The site posed a mixed chemical problem: a binder had to accommodate charged side chains of both signs, nonpolar groups and polar backbone, spread over helices, strands and loops. The target was an HTH gntR-type domain-containing protein from Nonomuraea, possibly a single domain of it, and the binder was a 124-residue nanobody. All structures and binding outcomes described here were computed, and none was measured in an assay.

Target sequence: MSGRGTFVGPEDVPRVSRTVRPYERIAADIAQRIRAGELRPDFPIPSETTLMQQYDVAKGTVRRAVALLRGQGWVFTVEKRGSYVSQSEDWPEG

Starting nanobody: QVQLVESGGGLVQAGGSLRLSCAASERDVVIFAMGWFRQAPGKEREFVAAIRLKSGRTDYADSVKGRFTISRDNNKNTISLQMNSLKPEDTAVYYCAAMTFAEREFSEKKFDHWGQGTQVTVSS

The two are predicted to dock like this:
């Protein structure tokens, strides 16, 4: 993300006002639901179909959101079972 | 965007000790766990030990429990493997591996980044 026709010197990157992508908004919302205790460690997050309905988005957008959550440490995936909330030790700080 | 560099391998007599180190450098990636696998000639690669970097929780293969100790330096994404009471059967190339997704288990397929390996040879 560093080469920019759009960003960014070694001294800084100003917070650029830009459109937050749908999958980023969804991931952030799910992360907040986890932090708030609505979605608890070792329990599944809502299914892809349910997330599509809850956020009114296509399956691909849900899958990108879940992939982001996995890389951040909010969820893990069990083959053939779905995605689950990680233990709090794996959660991002803040 | 993860690079893993192993060090500390070598030749040692049976009953001796070695300490392996692995330093991870990463960019834009969180490392959740690191571990060691080994592969002897003609055999499949096998799990040795792993550690979760935040919690410090560890797991070991039965064949090394009580002899090997994995440890971490939380400030540097660095792990070590202290190998005591070495046996000729411990002879192998030892690989450092890292897991960049949160996972429940330390299965080999969940480690998505691997080092080049360091040779450990235990002579009788």
């Amino acid at each position: 993300m560093s080469g920019r026709g759009t960003f960014v010197g070694p001294e800084d990157v100003p917070r650029v006002s830009r459109t937050v992508r749908p999958y980023e908004r969804i991931a952030a919302d799910i992360a907040q639901r986890i932090r708030a205790g609505e979605l608890r460690p070792d329990f599944p997050i809502p299914s892809e179909t349910t997330l599509m309905q809850q956020y009114d988005v296509a399956k691909g957008t849900v899958r990108r959101a879940v992939a982001l959550l996995r890389g951040q440490g909010w969820v893990f995936t069990v083959e053939k079972r779905g995605s689950y909330v990680s233990q709090s030790e794996d959660w991002p700080e803040g | 965007q993860v690079q893993l560099v192993e060090s500390g391998g070598g030749l040692v007599q049976a009953g001796g000790s070695l300490r392996l180190s692995c330093a991870a450098s990463e960019r834009d990636v969180v490392i959740f766990a690191m571990g060691w696998f080994r592969q002897a000639p003609g055999k499949e690669r096998e799990f040795v030990a792993a550690i979760r970097l935040k919690s410090g929780r560890t797991d070991y293969a039965d064949s090394v429990k009580g002899r090997f100790t994995i440890s971490r330096d939380n400030n540097k994404n660095t792990i070590s493997l202290q190998m005591n009471s070495l046996k000729p059967e411990d002879t192998a190339v030892y690989y450092c591996a890292a897991m960049t997704f949160a996972e429940r288990e330390f299965s080999e397929k969940k480690f998505d980044h691997w080092g080049q390996g360091t040779q450990v040879t235990v002579s009788s």

Numbering runs sequentially along each chain and follows no antibody scheme. All mutations were in the nanobody, and each variant was compared with the current lead, initially the starting design.

## Variant 1

Ala102→Leu enlarged a CDR3 residue that lay against target Gly73 and Asp90. Predicted affinity was lower, and the mutation was dropped. No reliable binding geometry emerged, perhaps because leucine was hard to accommodate with the rest of the loop unchanged.

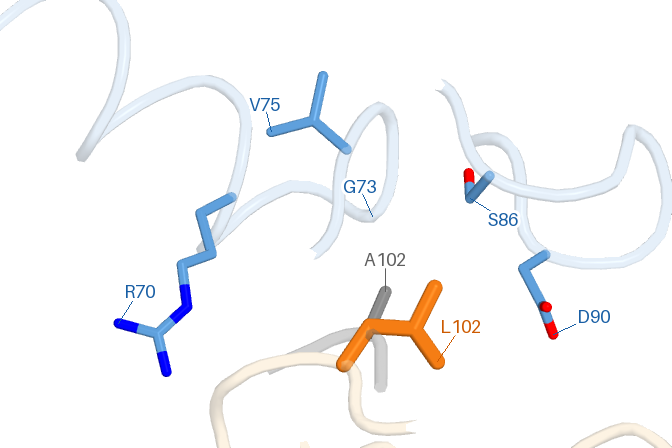
Ala102→Leu near target Arg70, Gly73 and Asp90, with the old side chain gray, the new one orange and target residues blue. Throughout, dashed lines are the polar contacts of just the one model drawn; some don't hold up in repeat predictions, and the text doesn't count them.

## Variant 2

Lys109→His replaced a CDR3 lysine that formed a salt bridge with target Glu79. The change was predicted to diminish binding and was not kept. The complex was uncertain, but histidine, shorter and mostly neutral, would be a poor substitute in an ion pair.

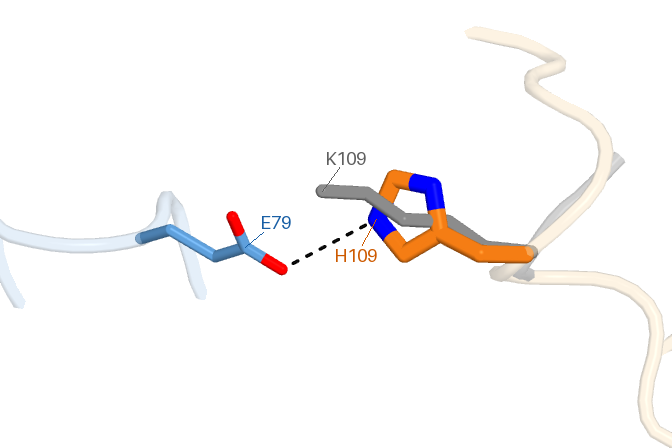
Lys109→His beside target Glu79.

## Variant 3

Ala102→Leu, Glu103→Trp and Arg104→His were combined in CDR3. Ala102 had touched target Gly73 and Asp90, Glu103 had paired with target Arg70, and Arg104 had paired with target Asp42 while resting on Phe76. Predicted affinity was higher, and this variant became the current lead.

Leu102 packed against target Phe76 and made backbone-to-backbone hydrogen bonds with Arg70 and Thr77. Trp103 lay across target Arg70, Thr77 and Glu79. His104 contacted target Phe76 and Val78, and its backbone bonded to that of Thr77. Binder Glu105 now reached target Val78 and the Glu79 backbone, although this brought like charges together. Losses elsewhere included the salt bridge from binder Arg57 to target Glu89.

Backbone pairing and nonpolar packing along the target strand apparently outweighed the lost ion pairs. No single mutation could be credited, and leucine alone had been unfavorable.

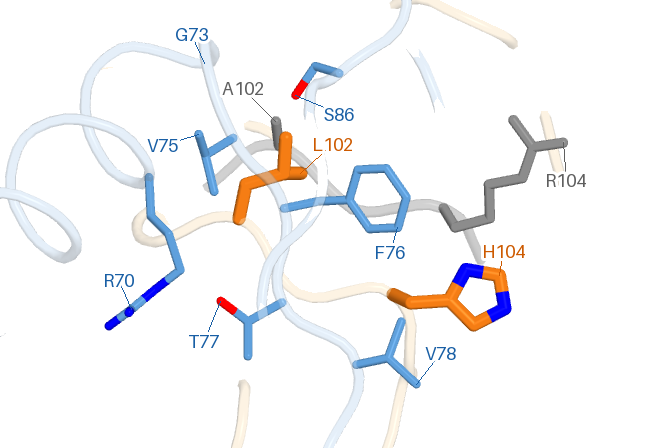
Ala102→Leu and Arg104→His with target Arg70, Phe76, Thr77 and Val78.

## Variant 4

Phe101→Trp enlarged a CDR3 ring that rested on Ala67 and Gly71 of the target helix. Predicted affinity fell sharply, so the lead was unchanged. The variant could not be placed with confidence; the indole may have been too bulky so close to the helix.

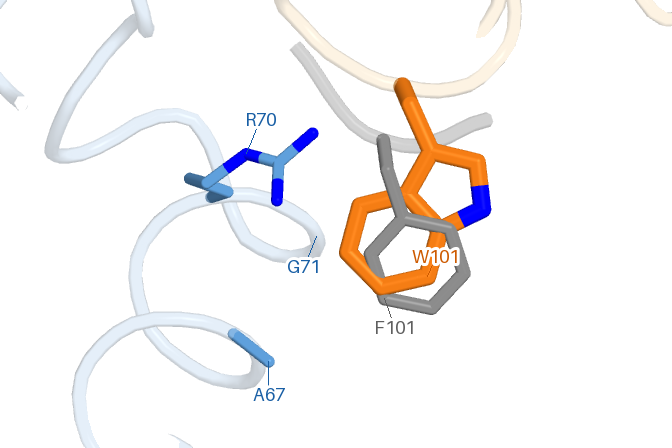
Phe101→Trp by target Ala67, Arg70 and Gly71.

## Variant 5

Trp103→Gln removed the ring spanning target Arg70, Thr77 and Glu79. This was predicted to diminish binding greatly and was discarded. No dependable complex was obtained. Glutamine probably could not replace the broad, flat surface that an indole offers an arginine.

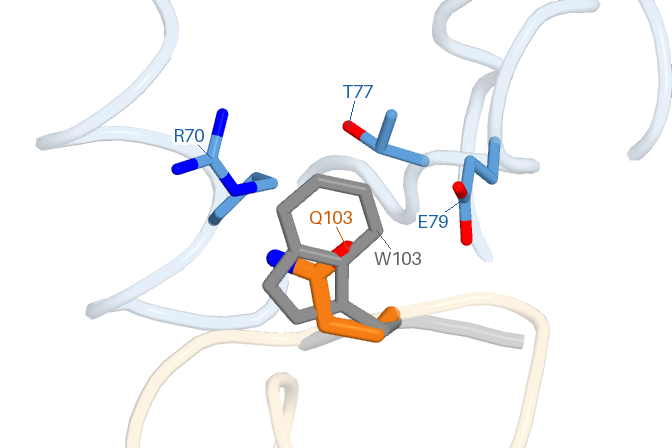
Trp103→Gln, laid onto the earlier design's pose, with target Arg70, Thr77 and Glu79.

## Variant 6

Leu102→Tyr altered the residue that packed on target Phe76 and bonded to the backbone of Arg70 and Thr77. Predicted affinity was much lower, and leucine stayed. The binding mode was unresolved, but a long, rigid ring might have pushed the paired backbones apart.

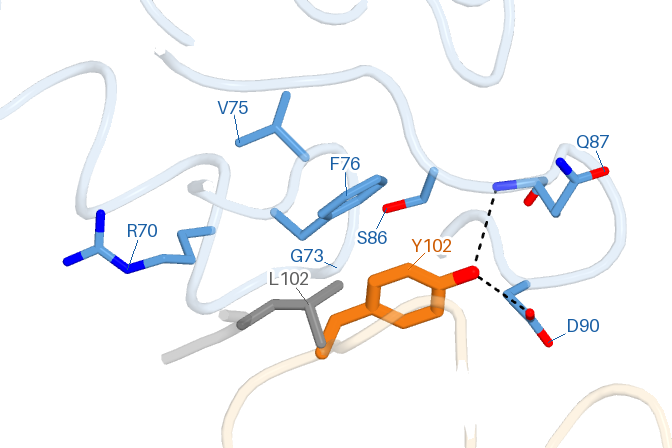
Leu102→Tyr among target Arg70, Val75, Phe76 and Asp90.

## Variant 7

Phe32→Glu in CDR1 accompanied Glu105→Asp and Ser107→Phe in CDR3. Phe32 had covered target Gly71 and Gly73, Glu105 had contacted target Val78 and Glu79, and Ser107 had only grazed Glu79. The set was predicted to diminish binding strongly and was rejected. It yielded no trustworthy structure. Placing a charge against the glycines or shortening binder residue 105 could have been costly, but the effects were inseparable.

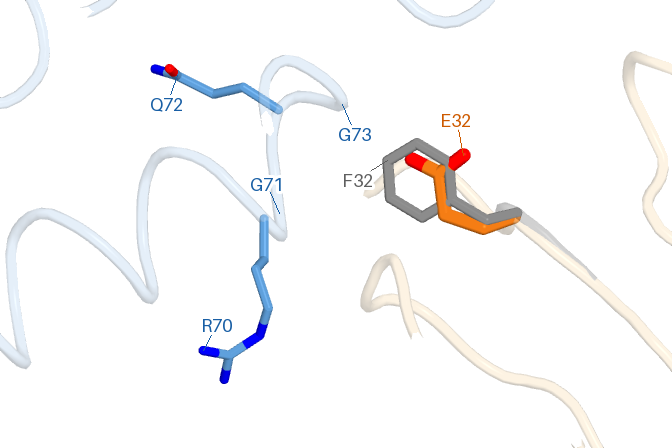
Phe32→Glu, laid onto the earlier design's pose, near target Gly71, Gln72 and Gly73.

## Variant 8

Trp103→Glu restored the original residue where tryptophan lay on target Arg70, Thr77 and Glu79. Predicted affinity dropped steeply, and tryptophan was retained. The complex was poorly defined. Glutamate might have been repelled by target Glu79, but the similar result with neutral glutamine pointed to loss of the ring as the shared cause.

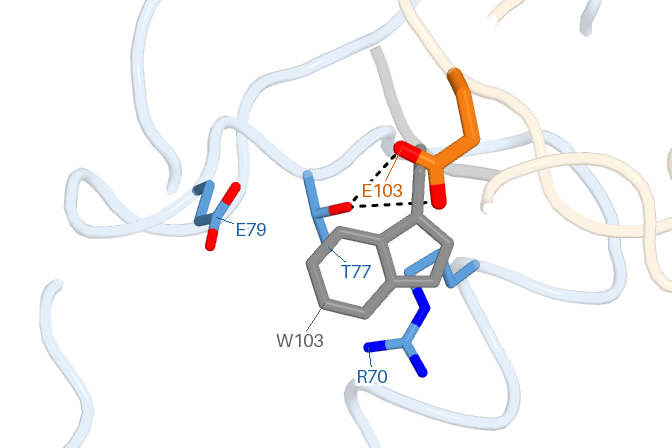
Trp103→Glu with target Arg70, Thr77 and Glu79.

## Variant 9

Thr100→Ile changed a CDR3 residue in marginal contact with target Gly71. The mutation was predicted to boost binding and entered the current lead. Ile100 itself only brushed target Arg70 and Gly71, but binder Phe101 gained packing on Arg70, and binder Leu102 added a backbone hydrogen bond to it. The benefit therefore seemed indirect, perhaps because a nonpolar, β-branched side chain supported the loop's shape.

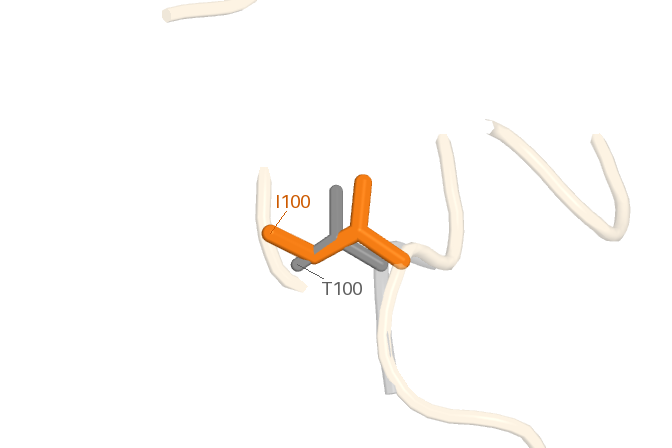
Thr100→Ile, with no target residue close enough to be drawn.

## Variant 10

Lys54→Arg modified a CDR2 residue that lay against target Glu89 and hydrogen-bonded to its backbone. Predicted affinity was far lower, and lysine was kept. No credible pose was found. Because the charge was conserved, the larger guanidinium group may have fitted poorly at this backbone contact.

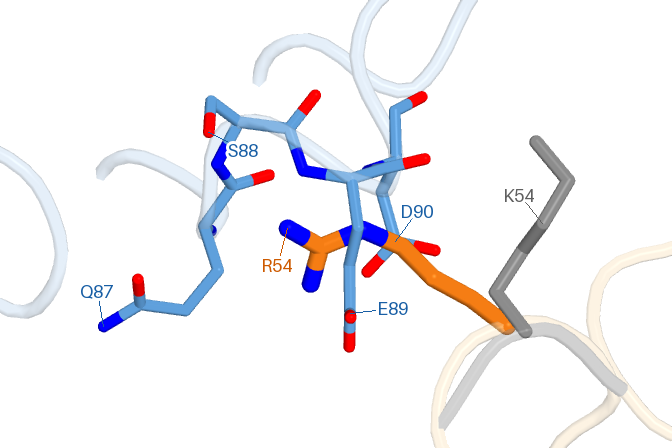
Lys54→Arg, laid onto the earlier design's pose, near target Ser88, Glu89 and Asp90.

## Variant 11

Phe32→Arg, Leu102→Ile and His104→Lys were made together. Phe32 had lain on target Gly71 and Gly73. Leu102 had touched target Arg70, Phe76, Thr77 and Asp90, and His104 had touched target Phe76, Thr77 and Val78. A large loss of binding was predicted, and none of the mutations was kept. The geometry was uncertain. New charges on largely nonpolar contacts, or branching beside the paired backbone, could each have contributed.

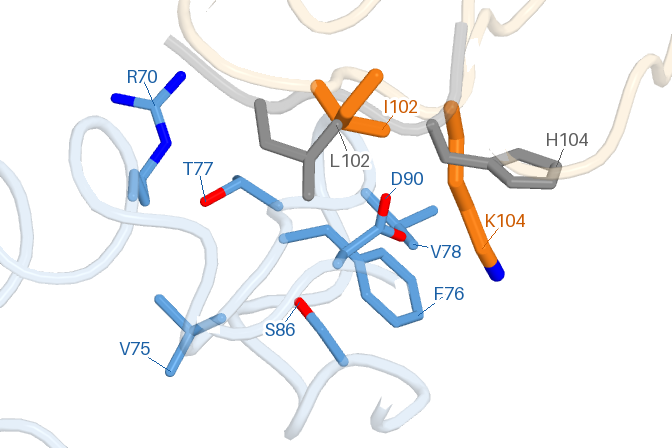
Leu102→Ile and His104→Lys, laid onto the earlier design's pose, with target Phe76, Thr77 and Val78.

## Variant 12

Phe101→Glu put an acid in place of the ring that packed on target Arg70 and Gly71. Predicted affinity was much higher, making this the current lead. Glu101 still lay against target Arg70 and now formed a salt bridge with it. Binder Leu102 lost its added hydrogen bond to Arg70, while binder Trp103 and His104 lost packing on target Glu79 and Phe76, respectively. Charge complementarity probably more than repaid these losses, giving the arginine an acidic partner alongside the binder's tryptophan.

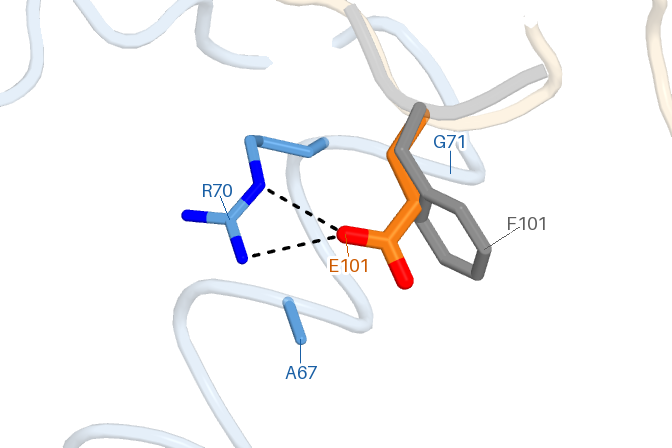
Phe101→Glu with target Ala67, Arg70 and Gly71.

## Variant 13

Phe32→Tyr, Ser55→Thr and Glu101→Asp affected all three CDRs. Phe32 had covered target Gly71 and Gly73, Ser55 had lightly touched target Glu89, and Glu101 had paired with target Arg70. Although conservative, the mutations were predicted to diminish binding severely, and the lead stood. No reliable complex resulted. Aspartate may have been too short for the salt bridge, though the other changes could equally have been responsible.

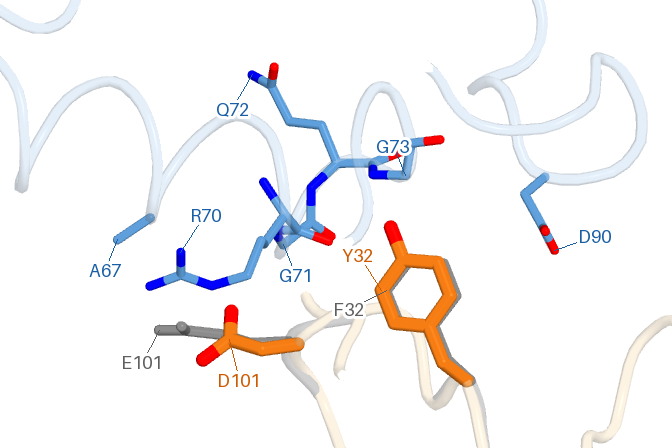
Glu101→Asp and Phe32→Tyr, laid onto the earlier design's pose, near target Arg70, Gly71 and Gly73.

## Variant 14

Leu102→Tyr was tried in the new background, where leucine packed on target Arg70, Phe76 and Asp90 and kept its backbone pairing. Predicted affinity was again far lower, and the mutation was set aside. The pose remained unresolved, consistent with a space that suited leucine but not an aromatic ring.

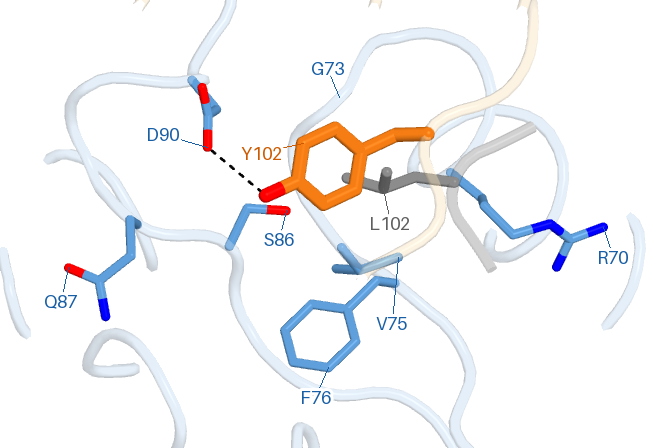
Leu102→Tyr near target Arg70, Phe76, Ser86 and Asp90.

## Variant 15

Leu102→Gly, Trp103→Glu and His104→Ser shrank consecutive residues that together contacted target Arg70, Phe76, Thr77, Val78 and Asp90. The combination was predicted to diminish binding markedly and was not adopted. It gave no well-defined complex. Much of the packing surface had been removed, and glycine may have loosened the loop, but Trp103→Glu alone had already been very unfavorable in an earlier lead.

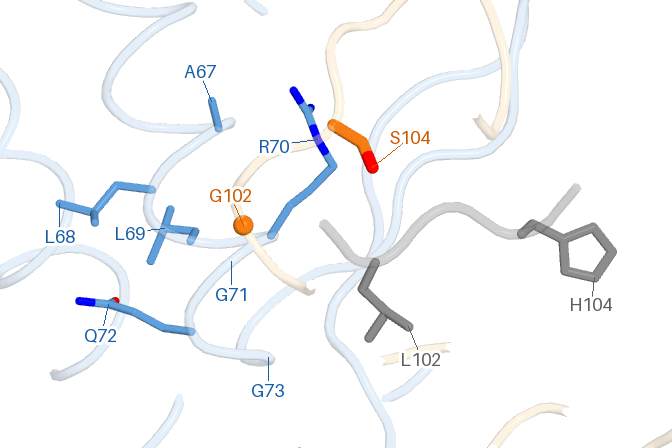
Leu102→Gly and His104→Ser, laid onto the earlier design's pose, with target Ala67, Arg70 and Gly71.

## Variant 16

Lys110→Asp reversed the charge of a CDR3 residue that formed a salt bridge with target Glu79. Predicted affinity was much lower, so lysine remained. The variant could not be positioned reliably. Attraction had presumably become repulsion, possibly compounded by binder Glu105, which already lay near the same target carboxylate.

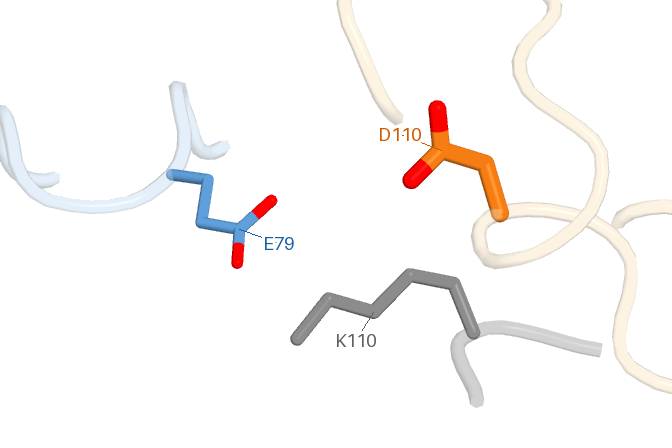
Lys110→Asp beside target Glu79.

## Variant 17

Ile100→His replaced a residue that only skimmed target Arg70 and Gly71. This was predicted to diminish binding, and isoleucine was retained. His100 was equally peripheral. Binder Leu102 gained contact with target Gly73 and Val75, but binder Arg52 lost its salt bridge to target Asp90. As before, position 100 appeared to act indirectly, through the placement of other residues.

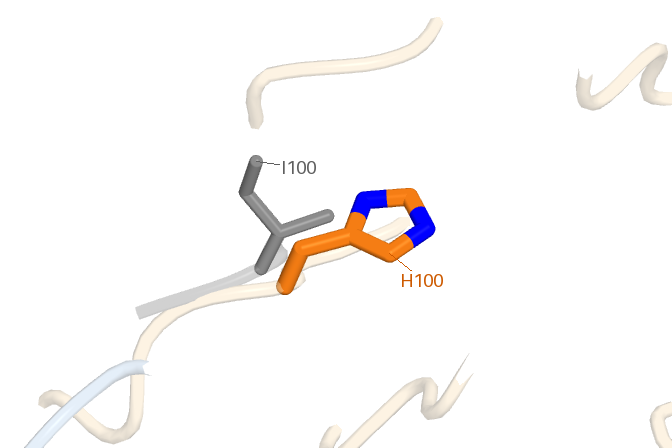
Ile100→His, with no target residue near enough to be shown.

## Final design

The best design overall was variant 12, which carried Thr100→Ile, Phe101→Glu, Ala102→Leu, Glu103→Trp and Arg104→His. Its predicted affinity was far higher than that of the starting nanobody, and its interface was modelled with confidence.

Final nanobody: QVQLVESGGGLVQAGGSLRLSCAASERDVVIFAMGWFRQAPGKEREFVAAIRLKSGRTDYADSVKGRFTISRDNNKNTISLQMNSLKPEDTAVYYCAAMIELWHEFSEKKFDHWGQGTQVTVSS

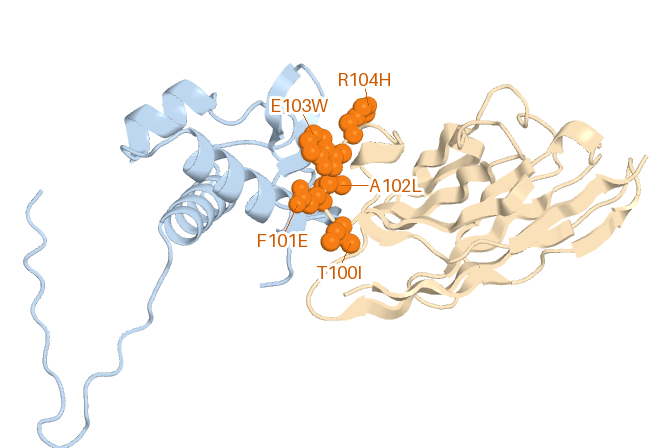
The whole final complex, with the target pale blue, the binder pale orange and side chains that differ from the start as orange spheres.

## Preferences of the site

The predictions favored a CDR3 that engaged target Arg70 while pairing its backbone with the strand at Thr77. In the binder, this meant glutamate at 101 for the salt bridge and tryptophan at 103 for broad packing. Leucine at 102 lay against target Phe76 and histidine at 104 against Val78, though their benefit was seen only together with the tryptophan. Nonpolar isoleucine was preferred at 100.

Around this core, the favored design kept binder Phe32 over target Gly71 and Gly73, and binder Glu105 against target Val78 and the Glu79 backbone. Basic binder residues met the acidic rim: Arg52 at target Asp90, Lys54 at the Glu89 backbone and Lys110 at Glu79.

In the binder, the predictions disfavored histidine at 100, tryptophan at 101, tyrosine at 102, glutamine or glutamate at 103, arginine at 54, and removal of a lysine paired with target Glu79.